Replacements in a minibinder against an HPt domain-containing protein

Target, an HPt domain-containing protein: MNMARLNMSQIDELKDLMEEAFADLVETYISDCEEKITRLRAAIEASDAPLSAEISHSLKGSSANICAEDLSDLFKAIEDQARLDNLSQMPQPFSDVQDEYQRVKGALQNLL

Starting binder: QVSERFRRLKRLFEKLIERFRRRLRRIREESEDDDDEEDDDDDFDEPSEKLFKQFASVFEILISLFLDDFDEAFERELYR

The predicted pose of the binder on its target:
Amino acid sequence: MNMARLNMSQIDELKDLMEEAFADLVETYISDCEEKITRLRAAIEASDAPLSAEISHSLKGSSANICAEDLSDLFKAIEDQARLDNLSQMPQPFSDVQDEYQRVKGALQNLL
Amino acid sequence: QVSERFRRLKRLFEKLIERFRRRLRRIREESEDDDDEEDDDDDFDEPSEKLFKQFASVFEILISLFLDDFDEAFERELYR
């Protein structure tokens, strides 16, 4: 059950304050997130644990701040595993990230 | 690359500052119409303080979006 893609109370306040600039914020987040997800996959495939942790940490923070708490938690799980140098089990968590990101992207675009 | 993302962030900050100024001005214009009797106490500043807190949280969000690319570029732009 996908009940918490976005914290709607927080995102509604953000949308009201930003007005038409909210679309710019959403587009900036989407562009940044897609670029970093691509870099994260490459870092995982290269077994670069420090880079994987660094990129995941960045994505965790920005996702929490755009009110996407479940997506942020998925990036935190990847960050934690990368800091333990445990990249061998990453295909499933990364697939979960890609799935949740698409749902977050859709939810954000519906608010425009 | 990093400069381009910083320029996007700067434009978002400028848009938010403009909105903050516009909403603050509207609050003050509406208060001047109704300000004869009740404005000297805590009520005079309450709408402005609430607005400031709301925009401060939005600025935190903007900063967090580019934090890892932001630290060097922002420091250079702050000094120039």

All structures and binding changes described here were predicted by computation, and none was measured.

The first mutant, p.Ile61Ala/p.Leu65Asp, altered the binder's second helix. The incumbent, then the starting design, could not be placed reliably on the target, so its contacts were unknown. The mutant was predicted to bind less avidly and was also unplaced. Losing two large hydrophobic side chains may have removed surface useful for packing.

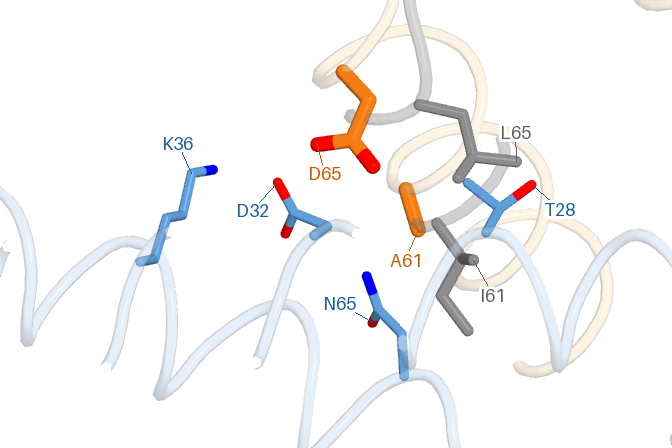
Replacements p.Ile61Ala/p.Leu65Asp, with the old binder overlaid on the new pose, old side chains gray, new ones orange, and target Thr28, Asp32, Lys36 and Asn65 blue. Here and below, any dashes link polar atoms that lie close in one sampled model; only those that persist from model to model count as bonds in the text.

Mutant p.Ile61Ala/p.Ser64Asn paired the same alanine with a larger polar residue one turn along. In a word, the prediction was worse. No clear binding mode emerged, though the shared replacement suggested that binder position 61 needed more bulk than alanine offered.

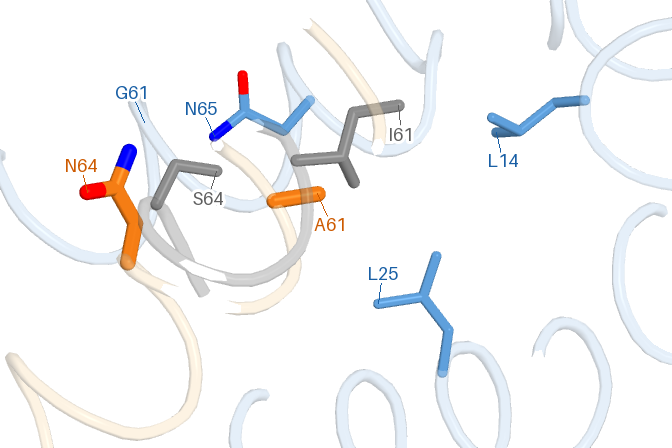
Replacements p.Ile61Ala/p.Ser64Asn with target Leu14, Leu25, Gly61 and Asn65.

Mutant p.Leu12Lys/p.Arg19Phe/p.Arg22Ser/p.Phe66Trp changed three residues in the first helix and enlarged an ring in the second. The target was expected to find it a looser partner. Its placement stayed uncertain, so contacts could not explain the decline.

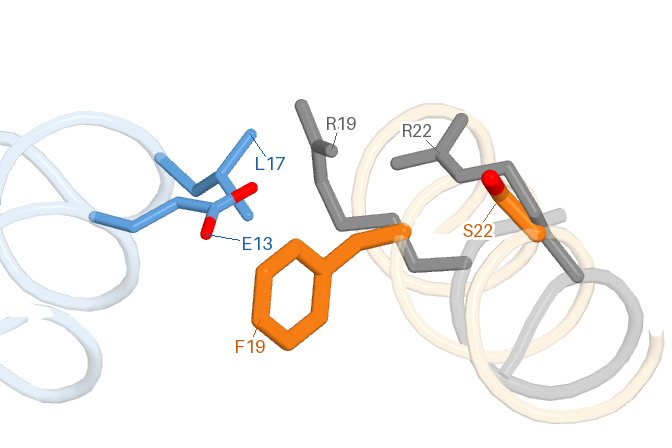
Replacements p.Arg19Phe/p.Arg22Ser, overlaid on the old binder, with target Glu13 and Leu17.

Mutant p.Lys15Ile/p.Arg22Lys removed one positive charge from the first helix and conserved another. It was predicted to bind about as avidly as the incumbent, again without a dependable pose, and was not kept.

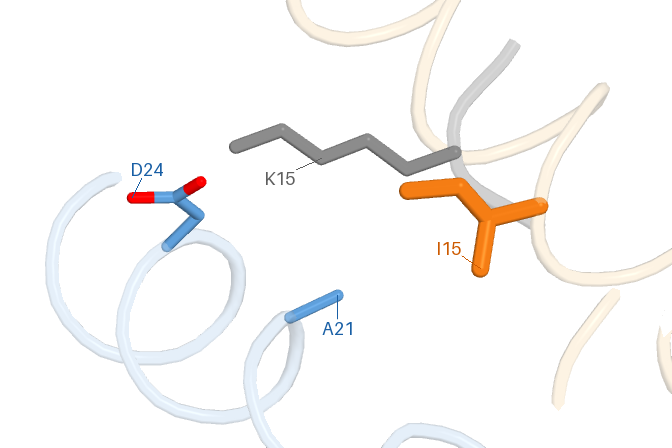
Replacement p.Lys15Ile with target Ala21 and Asp24.

Mutant p.Arg23Tyr/p.Ser64Ile made one site on each helix more hydrophobic. The computed verdict was worse. There were no trustworthy contacts to show why.

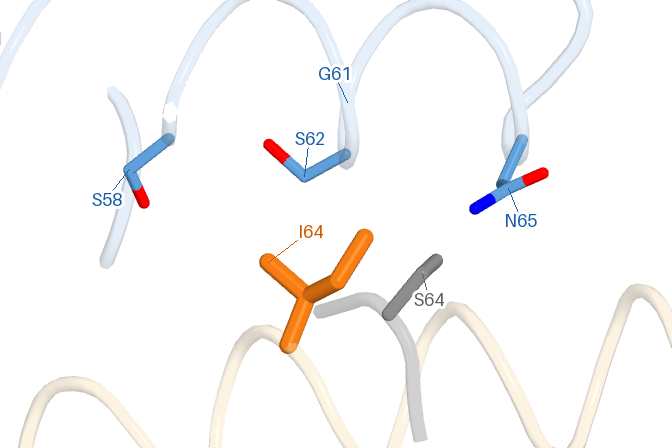
Replacement p.Ser64Ile with target Ser58, Gly61, Ser62 and Asn65.

Mutant p.Leu16Lys/p.Arg22Pro/p.Arg23Lys/p.Leu65Phe exchanged two leucines and two arginines. It was modelled as a looser partner, with no settled position. Proline lacks the backbone hydrogen that helices rely on and may have disturbed the first helix, although any of the four replacements could have contributed.

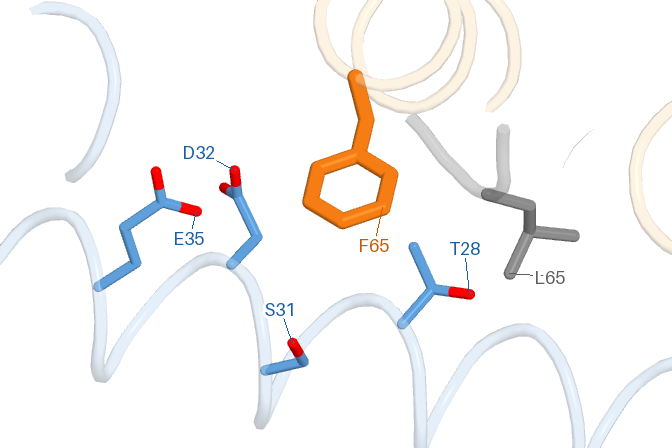
Replacement p.Leu65Phe, with the old binder overlaid, beside target Thr28, Ser31, Asp32 and Glu35.

Mutant p.Leu16Arg/p.Arg23Pro revisited two of those sites. It was expected to bind less avidly than the incumbent, and its pose remained unresolved. Like the previous mutant, it combined a charge at binder position 16 with a helical proline, and either might have been responsible.

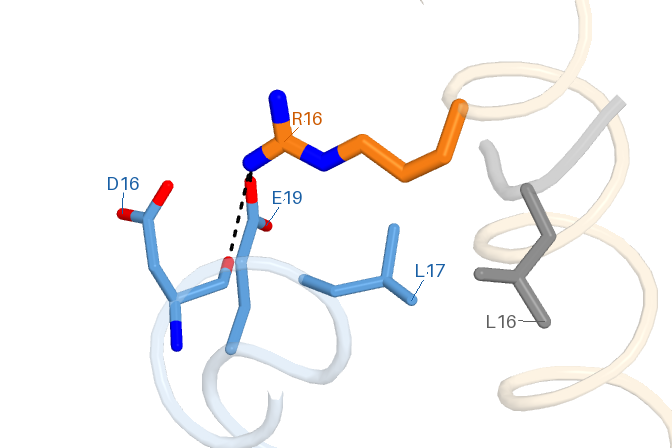
Replacement p.Leu16Arg, with the old binder overlaid, beside target Asp16, Leu17 and Glu19.

Mutant p.Arg5Asn/p.Phe66Asn put an asparagine in each helix. The prediction was essentially neutral, and the starting design stayed. With neither binder reliably placed, this said little about either site's value in a formed interface.

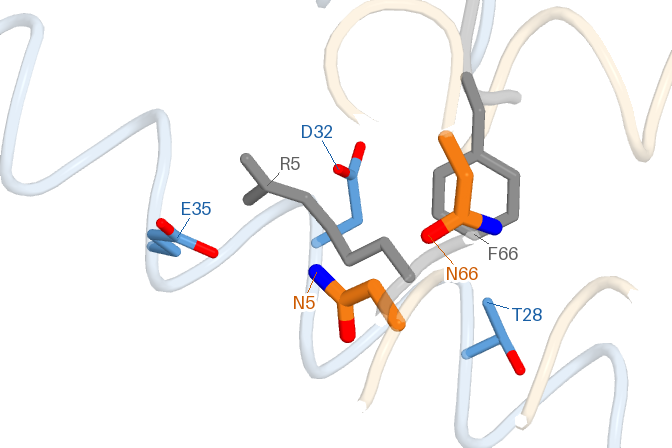
Replacements p.Arg5Asn/p.Phe66Asn with target Thr28, Asp32 and Glu35.

Mutant p.Gln54Ala/p.Leu65Ile shortened one side chain of the second helix and moved the branch point of another. The target was predicted to find it a far tighter partner, and it became the incumbent. A well-defined complex appeared, with binder Ala54 against target Glu13 and Leu17, and binder Ile65 against target Thr28 and Asp32. Alanine favors helices and may have allowed a closer approach, while isoleucine may have fitted its site better than leucine. Their contributions could not be separated.

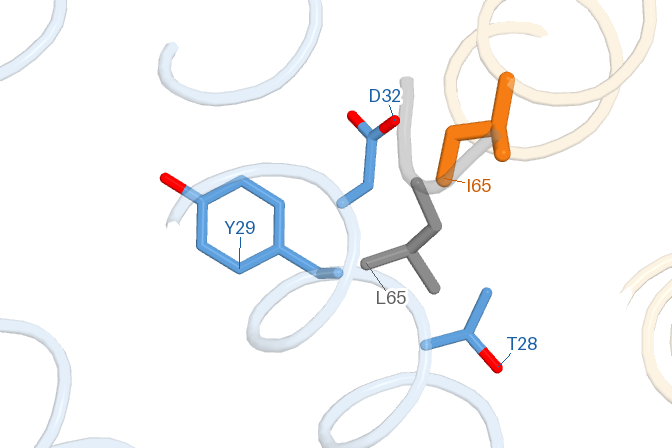
Replacement p.Leu65Ile, with the old binder overlaid, beside target Thr28, Tyr29 and Asp32.

Next came p.Lys15Arg/p.Ser57Tyr/p.Val58Phe/p.Glu60Ser. Binder Lys15 had formed a salt bridge with target Glu20 and touched Ala21, while binder Val58 sat among target Leu14, Met18 and Leu25. Binder Ser57 rested on target Asn65, which binder Glu60 only grazed. The mutant was predicted to bind far less avidly. The defined pose vanished, plausibly because two aromatic rings crowded a closely fitting surface.

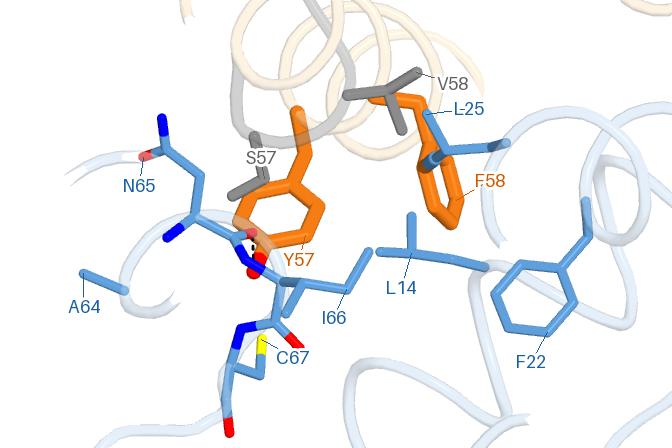
Replacements p.Ser57Tyr/p.Val58Phe with target Leu14, Phe22, Leu25, Asn65 and Ile66.

Mutant p.Arg19Ser/p.Phe20Tyr/p.Arg23Lys/p.Ser64Asn followed. Binder Arg19 had lain against target Leu17 and paired with target Glu19, and binder Arg23 had hydrogen-bonded to the backbone of target Asp16. Binder Phe20 merely brushed target Leu17, as binder Ser64 did target Lys36 and Ser58. In a word, the prediction was better, and all four replacements joined the incumbent.

Binder Ser19 now touched target Leu17 and hydrogen-bonded to its backbone, while binder Tyr20 stayed marginal. Binder Lys23 met target Leu17, binder Lys15 reached target Met18, and both lysines formed salt bridges with target Glu19. Binder Asn64 hydrogen-bonded to the backbone and side chain of target Ser58. These polar contacts probably helped together. Both p.Ser64Asn and p.Arg23Lys had appeared in poorer mutants, so any benefit from them seemingly depended on context.

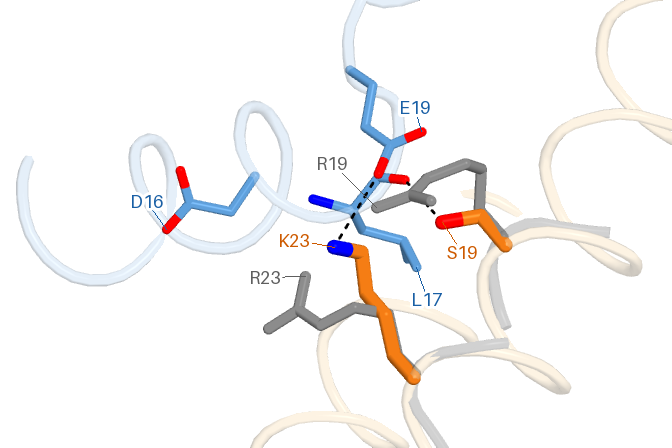
Replacements p.Arg19Ser/p.Arg23Lys with target Asp16, Leu17 and Glu19.

Mutant p.Leu12Trp/p.Lys23Ile/p.Val58Met/p.Ile65Arg altered binder Leu12, which had lain across target Asp24, Leu25 and Thr28, and three residues whose contacts were described above. It was modelled as a far looser partner and could no longer be placed reliably. Larger side chains at three packing sites may have forced the helices off the target, and isoleucine could not keep the salt bridge to target Glu19.

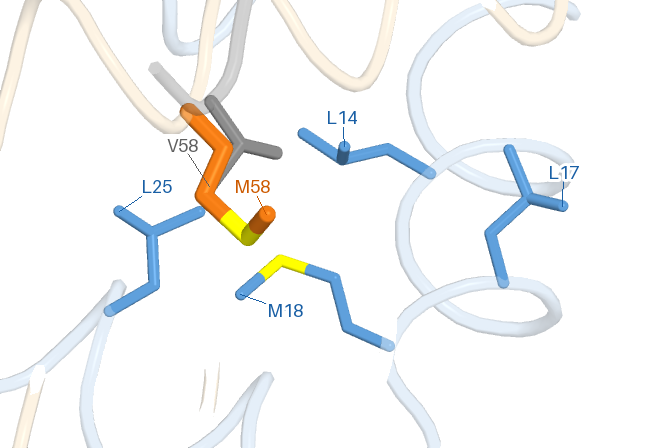
Replacement p.Val58Met with target Leu14, Leu17, Met18 and Leu25.

Mutant p.Leu12Asp/p.Lys15Phe/p.Ser19Gln/p.Arg22His changed the same leucine, the serine bonded to target Leu17, and two basic residues paired with target Glu19. It was expected to bind far less avidly than the incumbent. No dependable pose survived. A likely cause was an acid placed near target Asp24, along with less positive charge facing target Glu19 and Glu20.

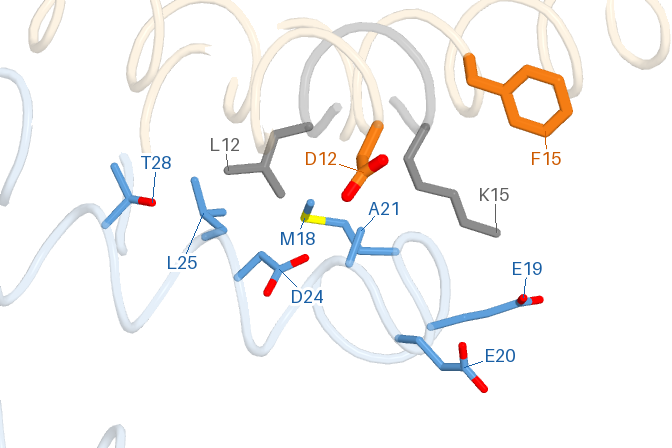
Replacements p.Leu12Asp/p.Lys15Phe with target Glu19, Glu20, Asp24, Leu25 and Thr28.

In p.Ser31Leu/p.Ser57Leu, the first serine had made no lasting target contact and the second had touched target Asn65. The computed verdict was neutral, and the incumbent stayed. Binder Leu31 remained unengaged, binder Leu57 added target Gln10 and Leu14, and binder Lys53 also reached that glutamine. The extra packing brought no evident gain.

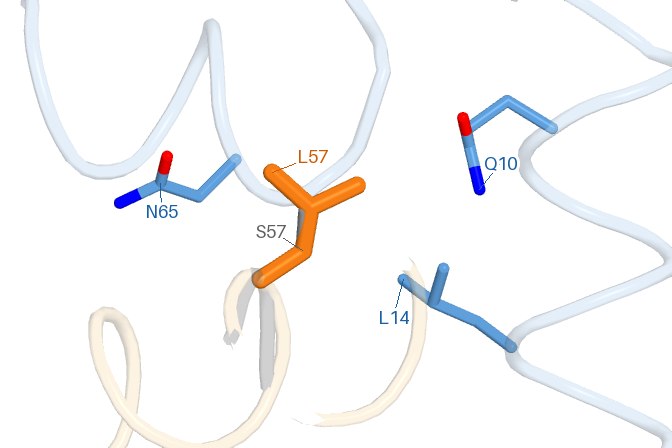
Replacement p.Ser57Leu with target Gln10, Leu14 and Asn65.

Mutant p.Ser3Lys/p.Ser57Leu combined that leucine with a change at binder Ser3, which had no consistent target contact. The target was predicted to find it an essentially unchanged partner. Binder Lys3 found nothing to hold, and binder Leu57 repeated its contacts.

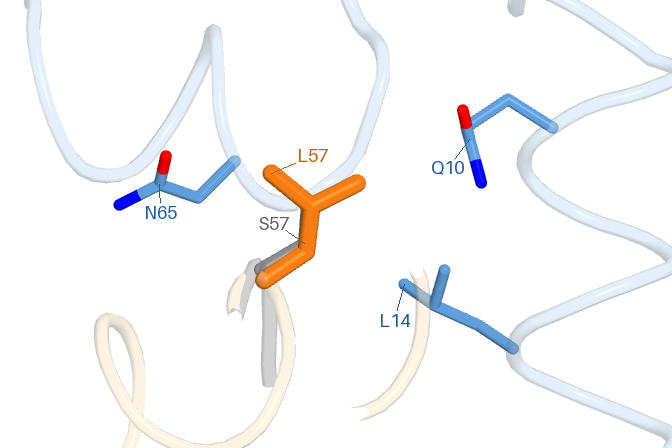
Replacement p.Ser57Leu beside target Gln10, Leu14 and Asn65.

Mutant p.Lys15Glu/p.Ser57Leu reversed the charge of binder Lys15, which had bridged to target Glu19 and Glu20. It was predicted to bind about as avidly as the incumbent. Binder Glu15 touched only target Ala21, and binder Ser19 lost its packing against target Leu17. Binder Leu57 behaved as before, and binder Ala54 gained target Leu14. The lysine's salt bridges therefore seemed dispensable, unless the added packing offset their loss.

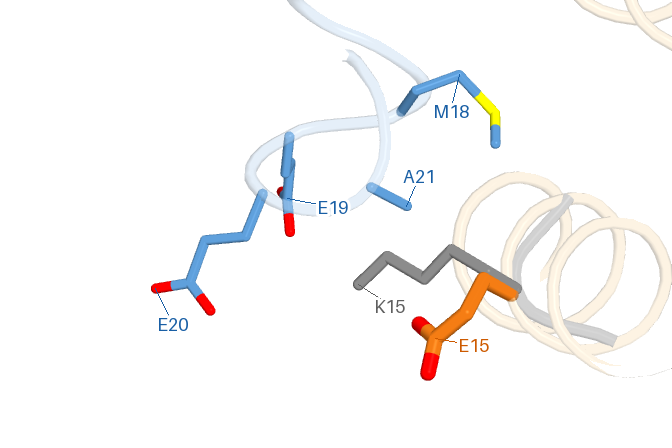
Replacement p.Lys15Glu with target Met18, Glu19, Glu20 and Ala21.

Mutant p.Ser19Leu/p.Lys23Ile/p.Ile61Met/p.Glu72Asp involved both helices. Binder Ser19 and Lys23 had held target Leu17, binder Ile61 had rested on target Asn65 and Ile66, and binder Glu72 had paired with target Arg39. The prediction was far worse. Binder Leu19 only grazed target Met18, binder Ile23 disengaged, and binder Met61 moved to target Leu25 and Tyr29. The shorter binder Asp72 lost the salt bridge and lay near the like-charged target Glu35. Binder Arg5 lost target Ser31, Asp32 and Glu35, while binder Arg8 and Arg11 met target Asp24, suggesting that the whole binder had shifted.

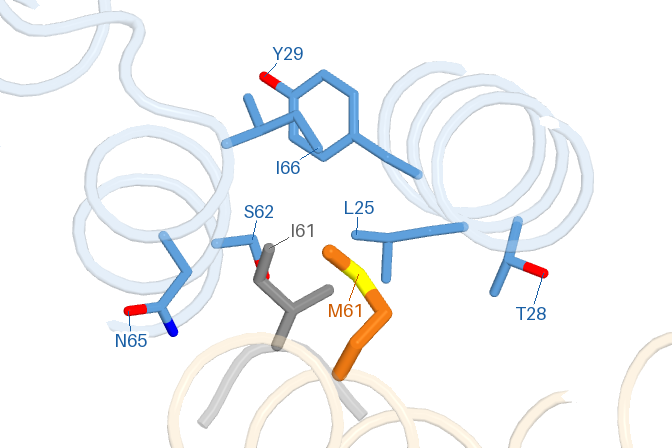
Replacement p.Ile61Met with target Leu25, Tyr29, Asn65 and Ile66.

Mutant p.Gln1Ser/p.Ser57Leu changed the binder's unengaged first residue and the serine beside target Asn65. It was modelled as a practically unchanged partner and was not kept. Binder Ser1 stayed free, and binder Leu57 and Lys53 made the extra contacts seen earlier, again to no apparent advantage.

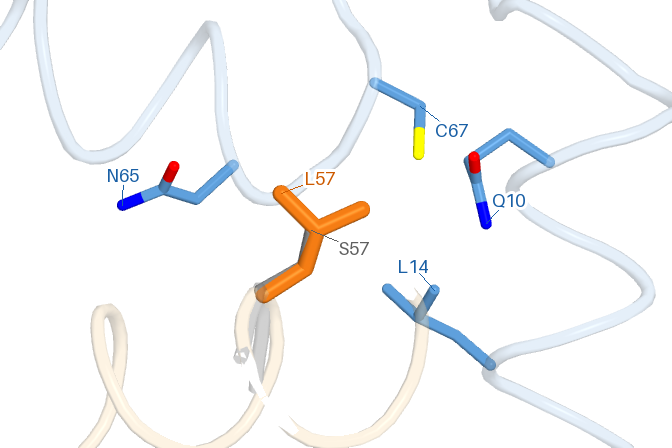
Replacement p.Ser57Leu with target Gln10, Leu14, Asn65 and Cys67.

The best design carried p.Arg19Ser/p.Phe20Tyr/p.Arg23Lys/p.Gln54Ala/p.Ser64Asn/p.Leu65Ile and was predicted to bind far better than the start, in a well-defined complex.

Final binder: QVSERFRRLKRLFEKLIESYRRKLRRIREESEDDDDEEDDDDDFDEPSEKLFKAFASVFEILINIFLDDFDEAFERELYR

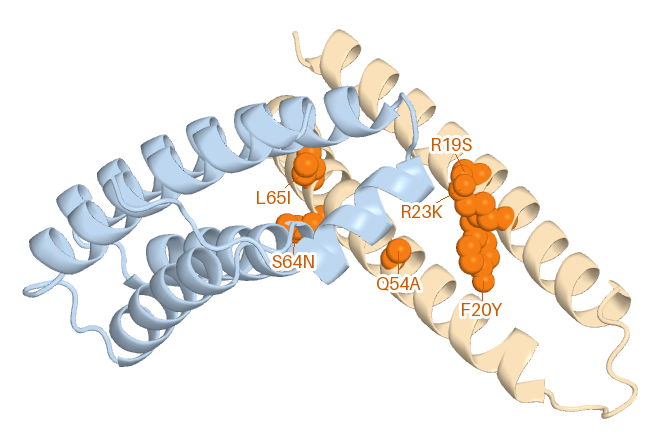
The final complex, with the target pale blue, the binder pale orange and side chains differing from the start as orange spheres.

Overall, the predictions favored a binder with moderately sized aliphatic side chains at the center of the interface. Binder Leu12, Leu16, Val58 and Leu62 covered target Leu14, Leu17, Met18 and Leu25, and binder Ile61 met target Asn65 and Ile66. The largest predicted gain came with binder Ala54 and Ile65 together. Around this center, the favored design had short hydrogen-bonding residues, binder Ser19 and Asn64, and complementary charges: binder Arg22 and Lys23 for target Glu19, binder Arg5 for target Glu35, and binder Asp68 and Glu72 for target Lys36 and Arg39. Leucine at binder position 57 was tolerated, even alongside a charge reversal at 15.

The predictions disfavored binders with prolines in the first helix, larger residues at 58, charges at 12, 16 or 65, alanine or methionine at 61, or hydrophobic residues at 19 and 23. Every mutant combined replacements, so each of these preferences remained an inference.